The target is the bacterial UPF0102 protein GXX51_04460, with the sequence: MTASSKNLGAQGEELAARYLSACGYVILERNYRSPGGEIDIIAQDGAATCFIEVKTRRSLAYGQPGEHITREKRRRIIRSAISYLSKRGAAAATRACRFDVVYVIFDGATPGDEPRIELVRNAFTL

The starting antibody Fv, its heavy chain (HC) and light chain (LC) each numbered sequentially, is: VH: EVQLVESGGGLVQPKGSLKLSCAASGFTFSDYLMNWVRQAPGKGLEWVARIYSKRNRYVTYYADSVKDRFTISRDDSQSMLYLQMNNLKTEDTAMYYCVRGRFDYWGQGTSVTVSS VL: DIQMTQSPASLSASVGETVTITCRASGNIDDLLAWFQQKQGKSPQLLVYNADNLADGVPSRFSGSGSGTQYSLKINSLQPEDFGSYYCQHESIVGPTFGGGTKLEIK

A model of the two together, with the target as the first chain:
């Protein structure tokens, strides 16, 4: 995403962050980058540090190939989470960690519809 | 029949405050995101704010020009949309429209004039 | 943020003519584009959504087209009731953006 444009994916991430805050998450960081990969949202949900992937779509087609987080994508998220935690010392590294996914569906097929958001807590584990 | 009726506009001094209301009828108000759009005299349309439905946790968004001065809110039990406008500026002078959803229904507008 | 550049700013035409109004987005908007008509002293009304879908009750002489960053509204065989202002809009999850408008006047 360039500084001069804002695509649907970036819009979905913004809505996801607002939605998570309204659900009681505390947003810690957005678009965290590390040598091993990227994390869309890092947030606190109670005692757990959550590493959150946001998937934004125009289609209501659930269960299509590619809907699940691939093994490679999971590895990249995990590596970036370890990088994040290592910067915050041993106490942070031992906190409960969770990997969540937020789906944002913005169909656009009818003028009255709003985006549908689905939060999947604990979408994958180590 | 979908109806949106704005009220609460008027003449106000700079740095003053005003609260706009929009009464909705003819549809299930609680299912829809809602917007405010304004139009300065002789100018184009400018989106001001939006509030999502309860399903999307009432998330709000604001145009940069009004952020931190305006607050959009809704009362689903009364089918009312509101816009609290604080620290008003002369450039906020406009007709303000209540708008449903993805802009498929518009109210008649209520006029706000900010002048000393 | 996405910026919408609409052209022309004003246009004069006669009844029966065909006109085209264009809208350029500063980045890809994925066909999330709407067109509105506003007659003098009235509220805007939705004409087209999702780039090329006519809203209910809109005459078939109106049509939308385009993709990516370039979009158009075409009005075939102008009628007296078609004169007024036209606005494009990028419908966005976060903050929709209107074009600057096109004033269509009778010649």
């Amino acid at each position: 995403m360039t500084a001069s444009s804002k695509n649907l994916g970036a819009q979905g991430e913004e809505l996801a962050a607002r939605y998570l805050s309204a659900c009681g998450y505390v947003i810690l960081e957005r678009n965290y980058r590390s040598p091993g990969g990227e994390i869309d949202i890092i947030a606190q949900d109670g005692a757990a540090t959550c590493f959150i992937e946001v998937k934004t779509r125009r289609s209501l087609a659930y269960g299509q190939p590619g809907e699940h987080i691939t093994r490679e994508k999971r590895r990249r998220i995990i590596r970036s989470a370890i990088s994040y935690l290592s910067k915050r010392g041993a106490a942070a590294a031992t906190r409960a960690c969770r990997f969540d996914v937020v789906y944002v569906i913005f169909d656009g097929a009818t003028p009255g519809d709003e985006p549908r958001i689905e939060l999947v807590r604990n979408a994958f584990t180590l | 029949e979908v109806q949106l009726v704005e009220s609460g506009g008027g003449l106000v001094q700079p740095k003053g405050s005003l609260k706009l209301s929009c009464a909705a009828s003819g549809f299930t108000f609680s299912d829809y995101l809602m917007n405010w759009v304004r139009q300065a005299p002789g100018k184009g349309l400018e989106w001001v704010a939006r509030i999502y439905s309860k399903r999307n946790r009432y998330v709000t968004y604001y145009a940069d020009s009004v952020k931190d001065r305006f607050t959009i809110s809704r009362d689903d039990s009364q089918s009312m949309l509101y816009l609290q406008m604080n620290n008003l500026k002369t450039e906020d002078t406009a007709m303000y429209y209540c708008v449903r959803g993805r802009f498929d229904y518009w109210g008649q507008g209520t006029s706000v004039t900010v002048s000393s | 943020d996405i910026q919408m550049t609409q052209s022309p700013a004003s246009l004069s035409a006669s009844v029966g003519e065909t006109v085209t109004i264009t809208c350029r987005a500063s980045g890809n908007i994925d066909d999330l584009l709407a067109w509105f008509q506003q007659k003098q002293g009235k509220s805007p009304q939705l004409l087209v959504y999702n780039a090329d879908n006519l809203a209910d009750g809109v005459p078939s002489r109106f049509s939308g087209s385009g993709s990516g960053t370039q979009y158009s509204l075409k009005i075939n065989s102008l009628q007296p009731e078609d004169f007024g202002s036209y606005y494009c809009q990028h419908e966005s999850i976060v903050g929709p953006t209107f074009g600057g408008g096109t004033k269509l006047e009778i010649k």

All structures and effects on binding described here are computed, and none has been tested by experiment.

The first variant carries LC I93Y, and its predicted binding is stronger than that of the starting design. In CDR-L3, the original isoleucine lies against target L8, Q11, L15, F106 and P115, a mostly nonpolar patch, while its backbone forms a hydrogen bond with Q11. Tyrosine keeps that bond and the contacts with L8, F106 and P115, but no longer rests against Q11 or L15. Its broad ring plausibly suits the leucine, phenylalanine and proline surfaces better than a short branched chain does. Other contacts adjust too, including new hydrogen bonds from LC D30 to the backbone of target L8 and from HC R102 to that of target G108, so the gain may not be entirely local. This variant becomes the current lead.

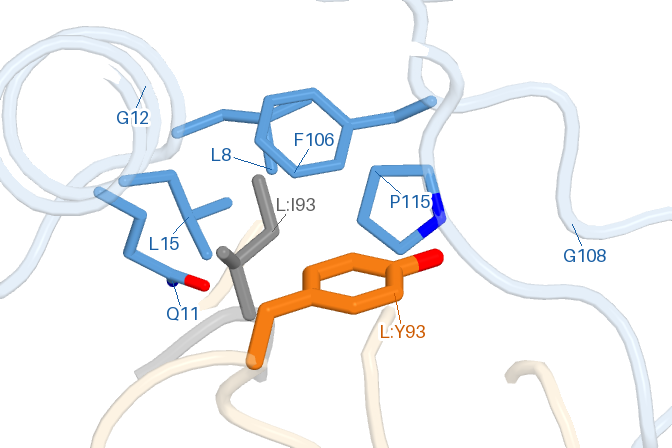
LC I93Y near target L8, Q11, L15, F106 and P115, with the old side chain in gray, the new one in orange and target residues in blue. Throughout, dashed lines are the polar contacts of just the one model drawn; only those that persist from model to model count as bonds in the text.

Next door, LC S92E is expected to reduce affinity relative to the current lead. The serine only grazes target Q11, whereas the longer glutamate lies against it without making a hydrogen bond. Farther away, HC R102 loses its hydrogen bonds to the backbone of target G108 and P111, and HC Y61 loses contact with target E14. Fitting a larger, charged group beside Q11 may disturb how the two proteins sit together. Serine stays.

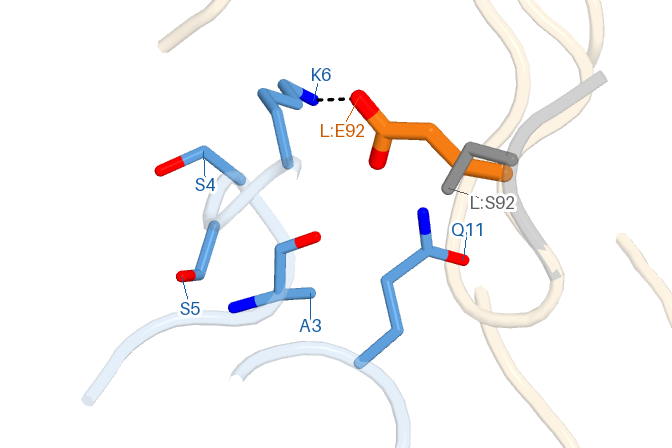
LC S92E beside target Q11 and residues A3 to K6.

LC E91S+G95S ranks better than the current lead. Neither of these CDR-L3 positions touches the target consistently, before or after, and the only change elsewhere is the loss of the hydrogen bond from HC R102 to target G108. The contacts therefore do not explain the gain. Removing a charge at 91 or replacing the flexible glycine at 95 might help the loop present LC Y93, but the two effects cannot be separated. Both serines are carried forward into the current lead.

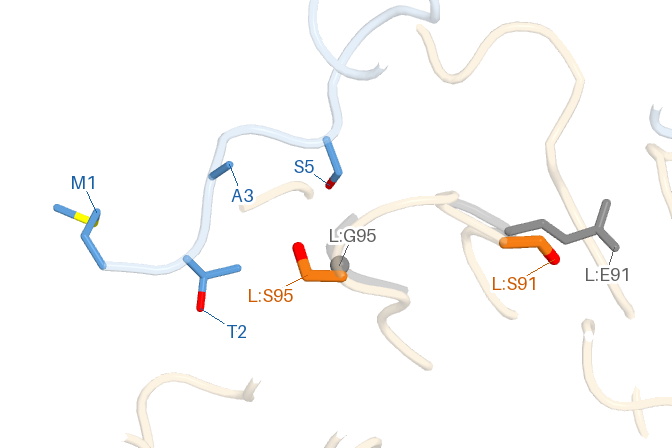
LC E91S+G95S with target M1, T2, A3 and S5.

With LC D30Q, predicted affinity is essentially unchanged. This CDR-L1 aspartate touches target N7 and L8, forms a hydrogen bond with the L8 backbone, and uses its own backbone to bond with target R58. Glutamine reproduces all of this. The negative charge thus seems dispensable even with an arginine nearby, since a neutral polar side chain can do the same work. The current lead keeps D30.

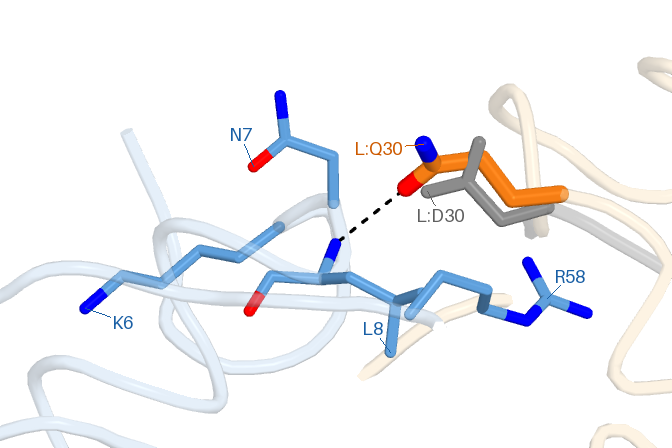
LC D30Q among target K6, N7, L8 and R58.

LC Y93P is computed to be strongly unfavorable. Proline touches target Q11, L15 and F106, but gives up the tyrosine's contacts with L8 and P115 and the backbone hydrogen bond to Q11. It has a much smaller ring, lacks a backbone NH and restricts the shape of the loop, any of which could contribute. New hydrogen bonds from LC S92 to target Q11 and from HC R102 to the backbone of target D113 do not compensate, and tyrosine is retained.

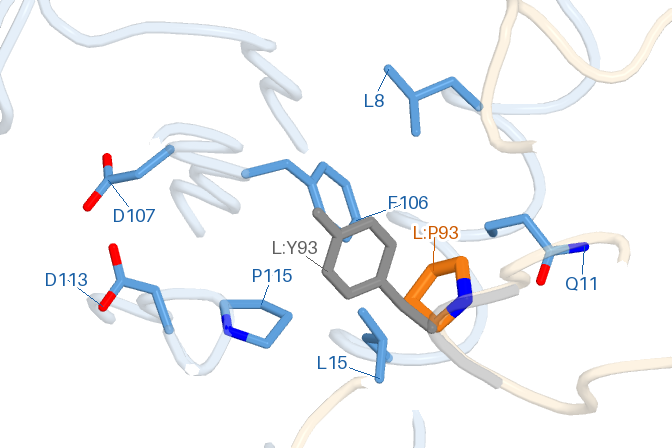
LC Y93P with target L8, Q11, L15, F106 and P115 among the surrounding residues.

In CDR-H3, HC R102S ranks about level with the current lead. The arginine rests against target P111 and shares a hydrogen bond with it, backbone to backbone, while serine makes only glancing contact with G112 and D113. HC D104 and LC L46 also come away from P111, and LC Y49 from target T110. That all this costs so little suggests that these contacts with the target loop contribute only modestly. The replacement is not adopted.

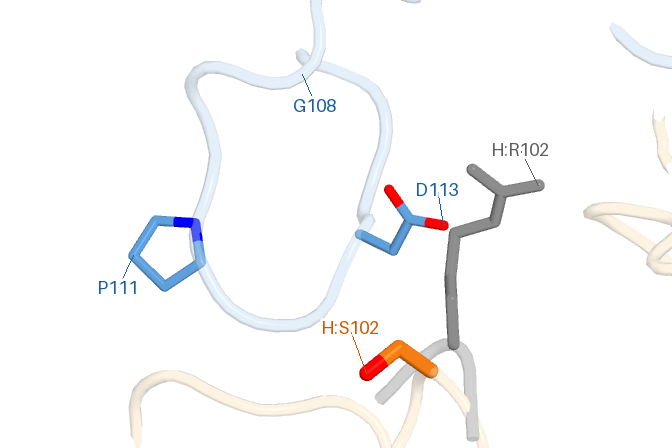
HC R102S near target G108, P111 and D113.

HC L33Q, in CDR-H1, makes no appreciable difference to predicted binding. Leucine and glutamine both lie against target E114 and form a hydrogen bond to it through their backbone, so the polar amide adds no bond of its own. Around them, HC R102 trades target P111 for D113, HC D31 takes over from HC D104 at P111, and LC D1 gains a salt bridge with target K6. These exchanges appear to balance out, and the current lead stands.

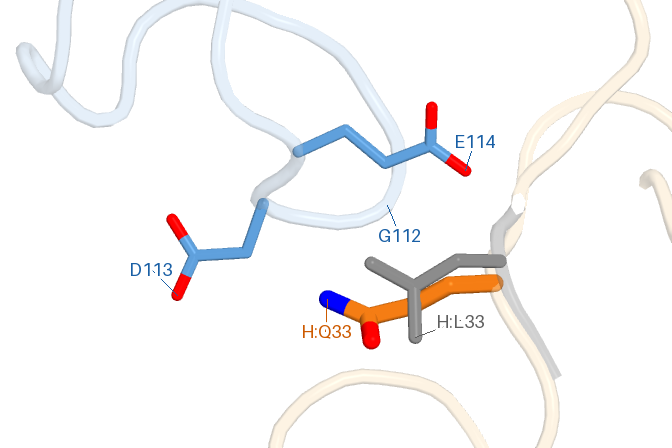
HC L33Q alongside target G112, D113 and E114.

For LC S92L, predicted affinity is lower. Like glutamate before it, leucine turns the serine's light touch on target Q11 into fuller contact, and this time LC D30 loses its hydrogen bond to the backbone of target L8. Since both a charged and a nonpolar side chain fare worse, added bulk is a likelier shared cause than charge. More contact is not necessarily better contact, and S92 remains.

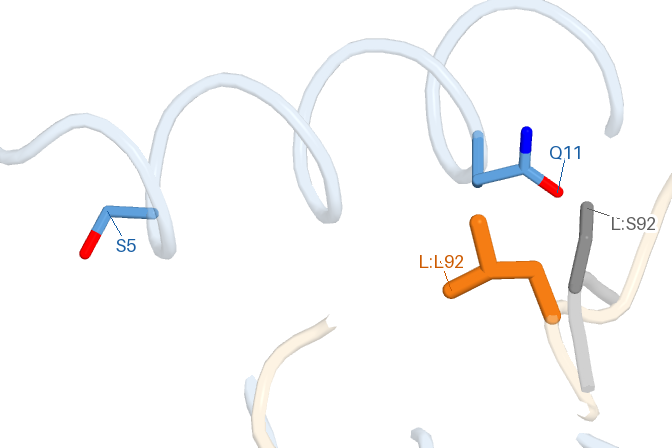
LC S92L next to target S5 and Q11.

LC Y93R ranks far worse than the current lead. The modeling finds no reliable placement for this variant on the target, so its contacts cannot be compared with the tyrosine's. A reasonable inference is that a flexible, positively charged side chain is a poor match for the nonpolar surface of target L8, F106 and P115. The variant is set aside.

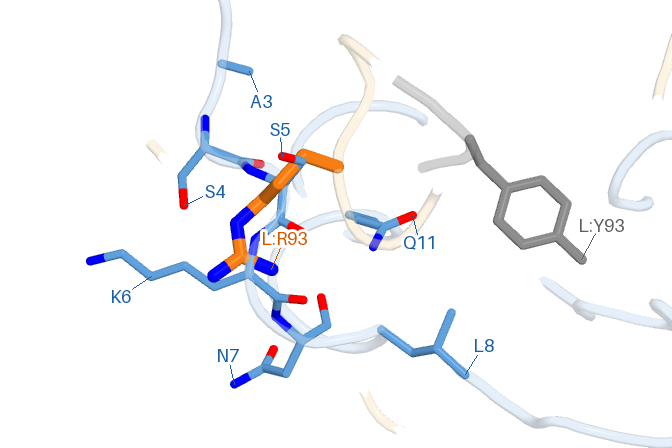
LC Y93R, overlaid on the current lead's pose, with target A3 to L8 and Q11.

Combining LC D30G+S92P gives weaker predicted binding. Glycine at 30 loses the contacts with target N7 and L8 and the hydrogen bonds to L8 and R58, leaving only a faint touch on S4. Proline at 92 skims target Q11 much as serine does, though it may constrain CDR-L3. HC R102 and D104 also let go of target P111. The losses at position 30 are the most visible, but neither replacement is tried alone, so either could be responsible. Neither is kept.

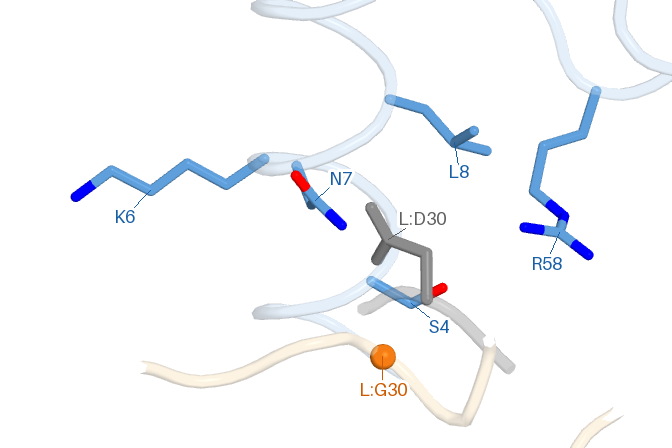
LC D30G, from the D30G+S92P variant, with target S4, K6, N7, L8 and R58.

LC N28K is computed to be roughly neutral. This CDR-L1 position sits at the rim of the interface, where asparagine brushes target K6 and N7 and lysine brushes only N7. The salt bridge between LC D1 and target K6 appears again, and again brings no net benefit. A side chain this peripheral probably has little influence, and the current lead is unchanged.

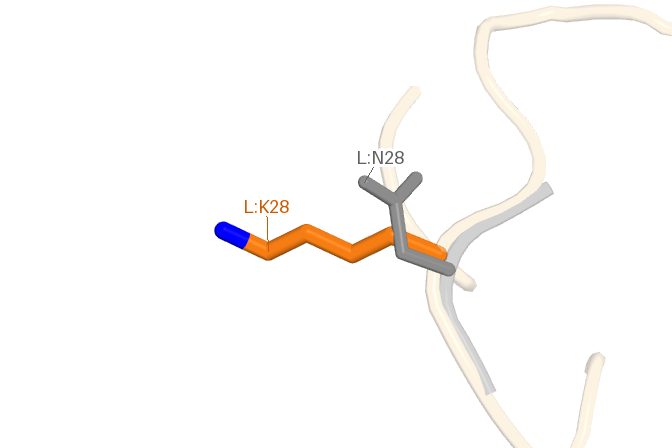
LC N28K, with no target residue close enough to be shown.

Predicted binding is much weaker with LC S95P. Neither serine nor proline has a lasting contact with the target, yet the binder shifts its position. HC R57 leaves target A22, and HC R102 and D104 lose interactions with target P111. In exchange, HC V59 reaches target Y19, LC Y93 reaches N7, and LC D30 forms a salt bridge with R58. Proline probably reshapes CDR-L3, which would explain how a residue outside the contact surface can affect both chains. S95 stays.

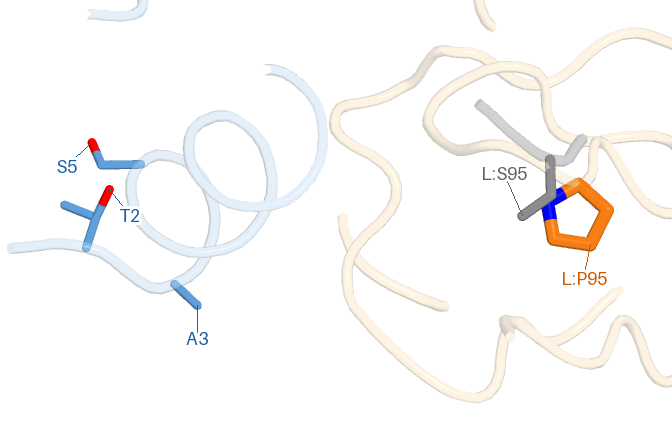
LC S95P with target T2, A3 and S5.

HC L33F + LC Y93S is expected to reduce affinity sharply. No dependable bound arrangement emerges, so there are no new contacts to interpret. Losing the tyrosine ring is the natural suspect, given the results with proline and arginine at LC 93. Even so, the pair says nothing certain about phenylalanine at HC 33 on its own. Both replacements are dropped.

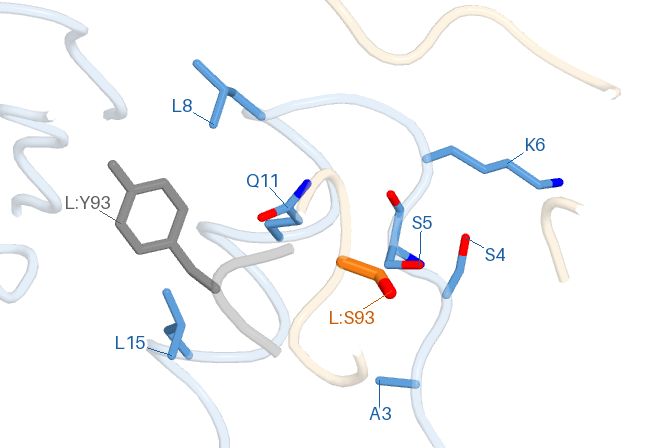
LC Y93S, from the variant that also carries HC L33F, overlaid on the current lead's pose near target S5, K6, L8, Q11 and L15.

HC L33W is expected to enhance affinity. Where leucine touches only target E114, tryptophan extends along G112, D113, E114 and P115. It preserves the backbone hydrogen bond to E114 and adds one to the backbone of G112, presumably through its indole NH. A large, flat ring suits a stretch like this, where glycine leaves the main chain exposed and proline offers a nonpolar face. HC D31 and Y32 replace HC R102 and D104 at target P111, and HC R55 gains contact with target T110. Glutamine causes a similar handover at P111 without a gain, which points to the ring's own interactions as the likely benefit. This variant becomes the current lead.

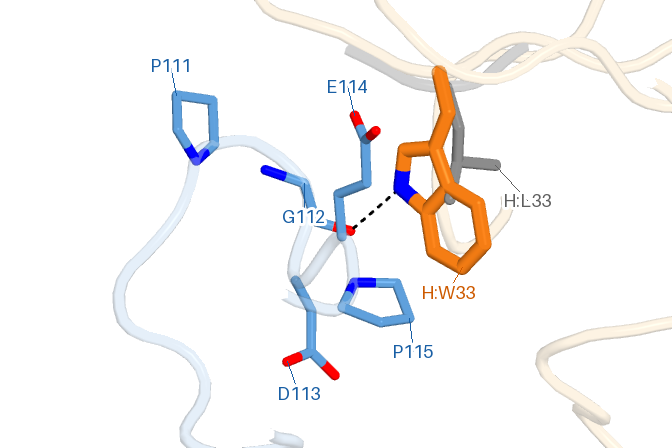
HC L33W along target P111, G112, D113, E114 and P115.

That makes it the best design overall. It carries HC L33W and LC E91S+I93Y+G95S, ranks far better than the start, and has a confidently modeled interface.

Its sequence is: VH: EVQLVESGGGLVQPKGSLKLSCAASGFTFSDYWMNWVRQAPGKGLEWVARIYSKRNRYVTYYADSVKDRFTISRDDSQSMLYLQMNNLKTEDTAMYYCVRGRFDYWGQGTSVTVSS VL: DIQMTQSPASLSASVGETVTITCRASGNIDDLLAWFQQKQGKSPQLLVYNADNLADGVPSRFSGSGSGTQYSLKINSLQPEDFGSYYCQHSSYVSPTFGGGTKLEIK

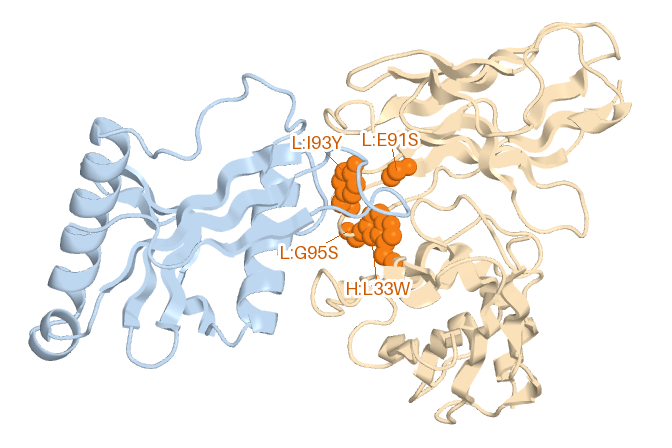
The final complex, with the target in pale blue, the binder in pale orange and side chains that differ from the start as orange spheres.

For this target, the predictions favor two aromatic anchors: tyrosine at LC 93, covering target L8, F106 and P115 with a backbone hydrogen bond to Q11, and tryptophan at HC 33, lying along target G112 to P115. CDR-H2 supplies much of the remaining interface, although no variant tests it. There, HC S53, R55 and N56 give target E114 hydrogen bonds and a salt bridge, while HC Y52, R57 and V59, with framework Y61, cover the helical face formed by target L15, R18, Y19, A22 and C23.

Around LC Y93, the models prefer a small serine at 92 and the serine pair at 91 and 95. LC 30 accepts aspartate or glutamine, either able to bond to the backbone of target L8, and LC 28 and HC 102 tolerate the replacements tried. The predictions argue against giving up the aromatic ring at LC 93, adding bulk at LC 92, or putting proline at LC 93 or 95.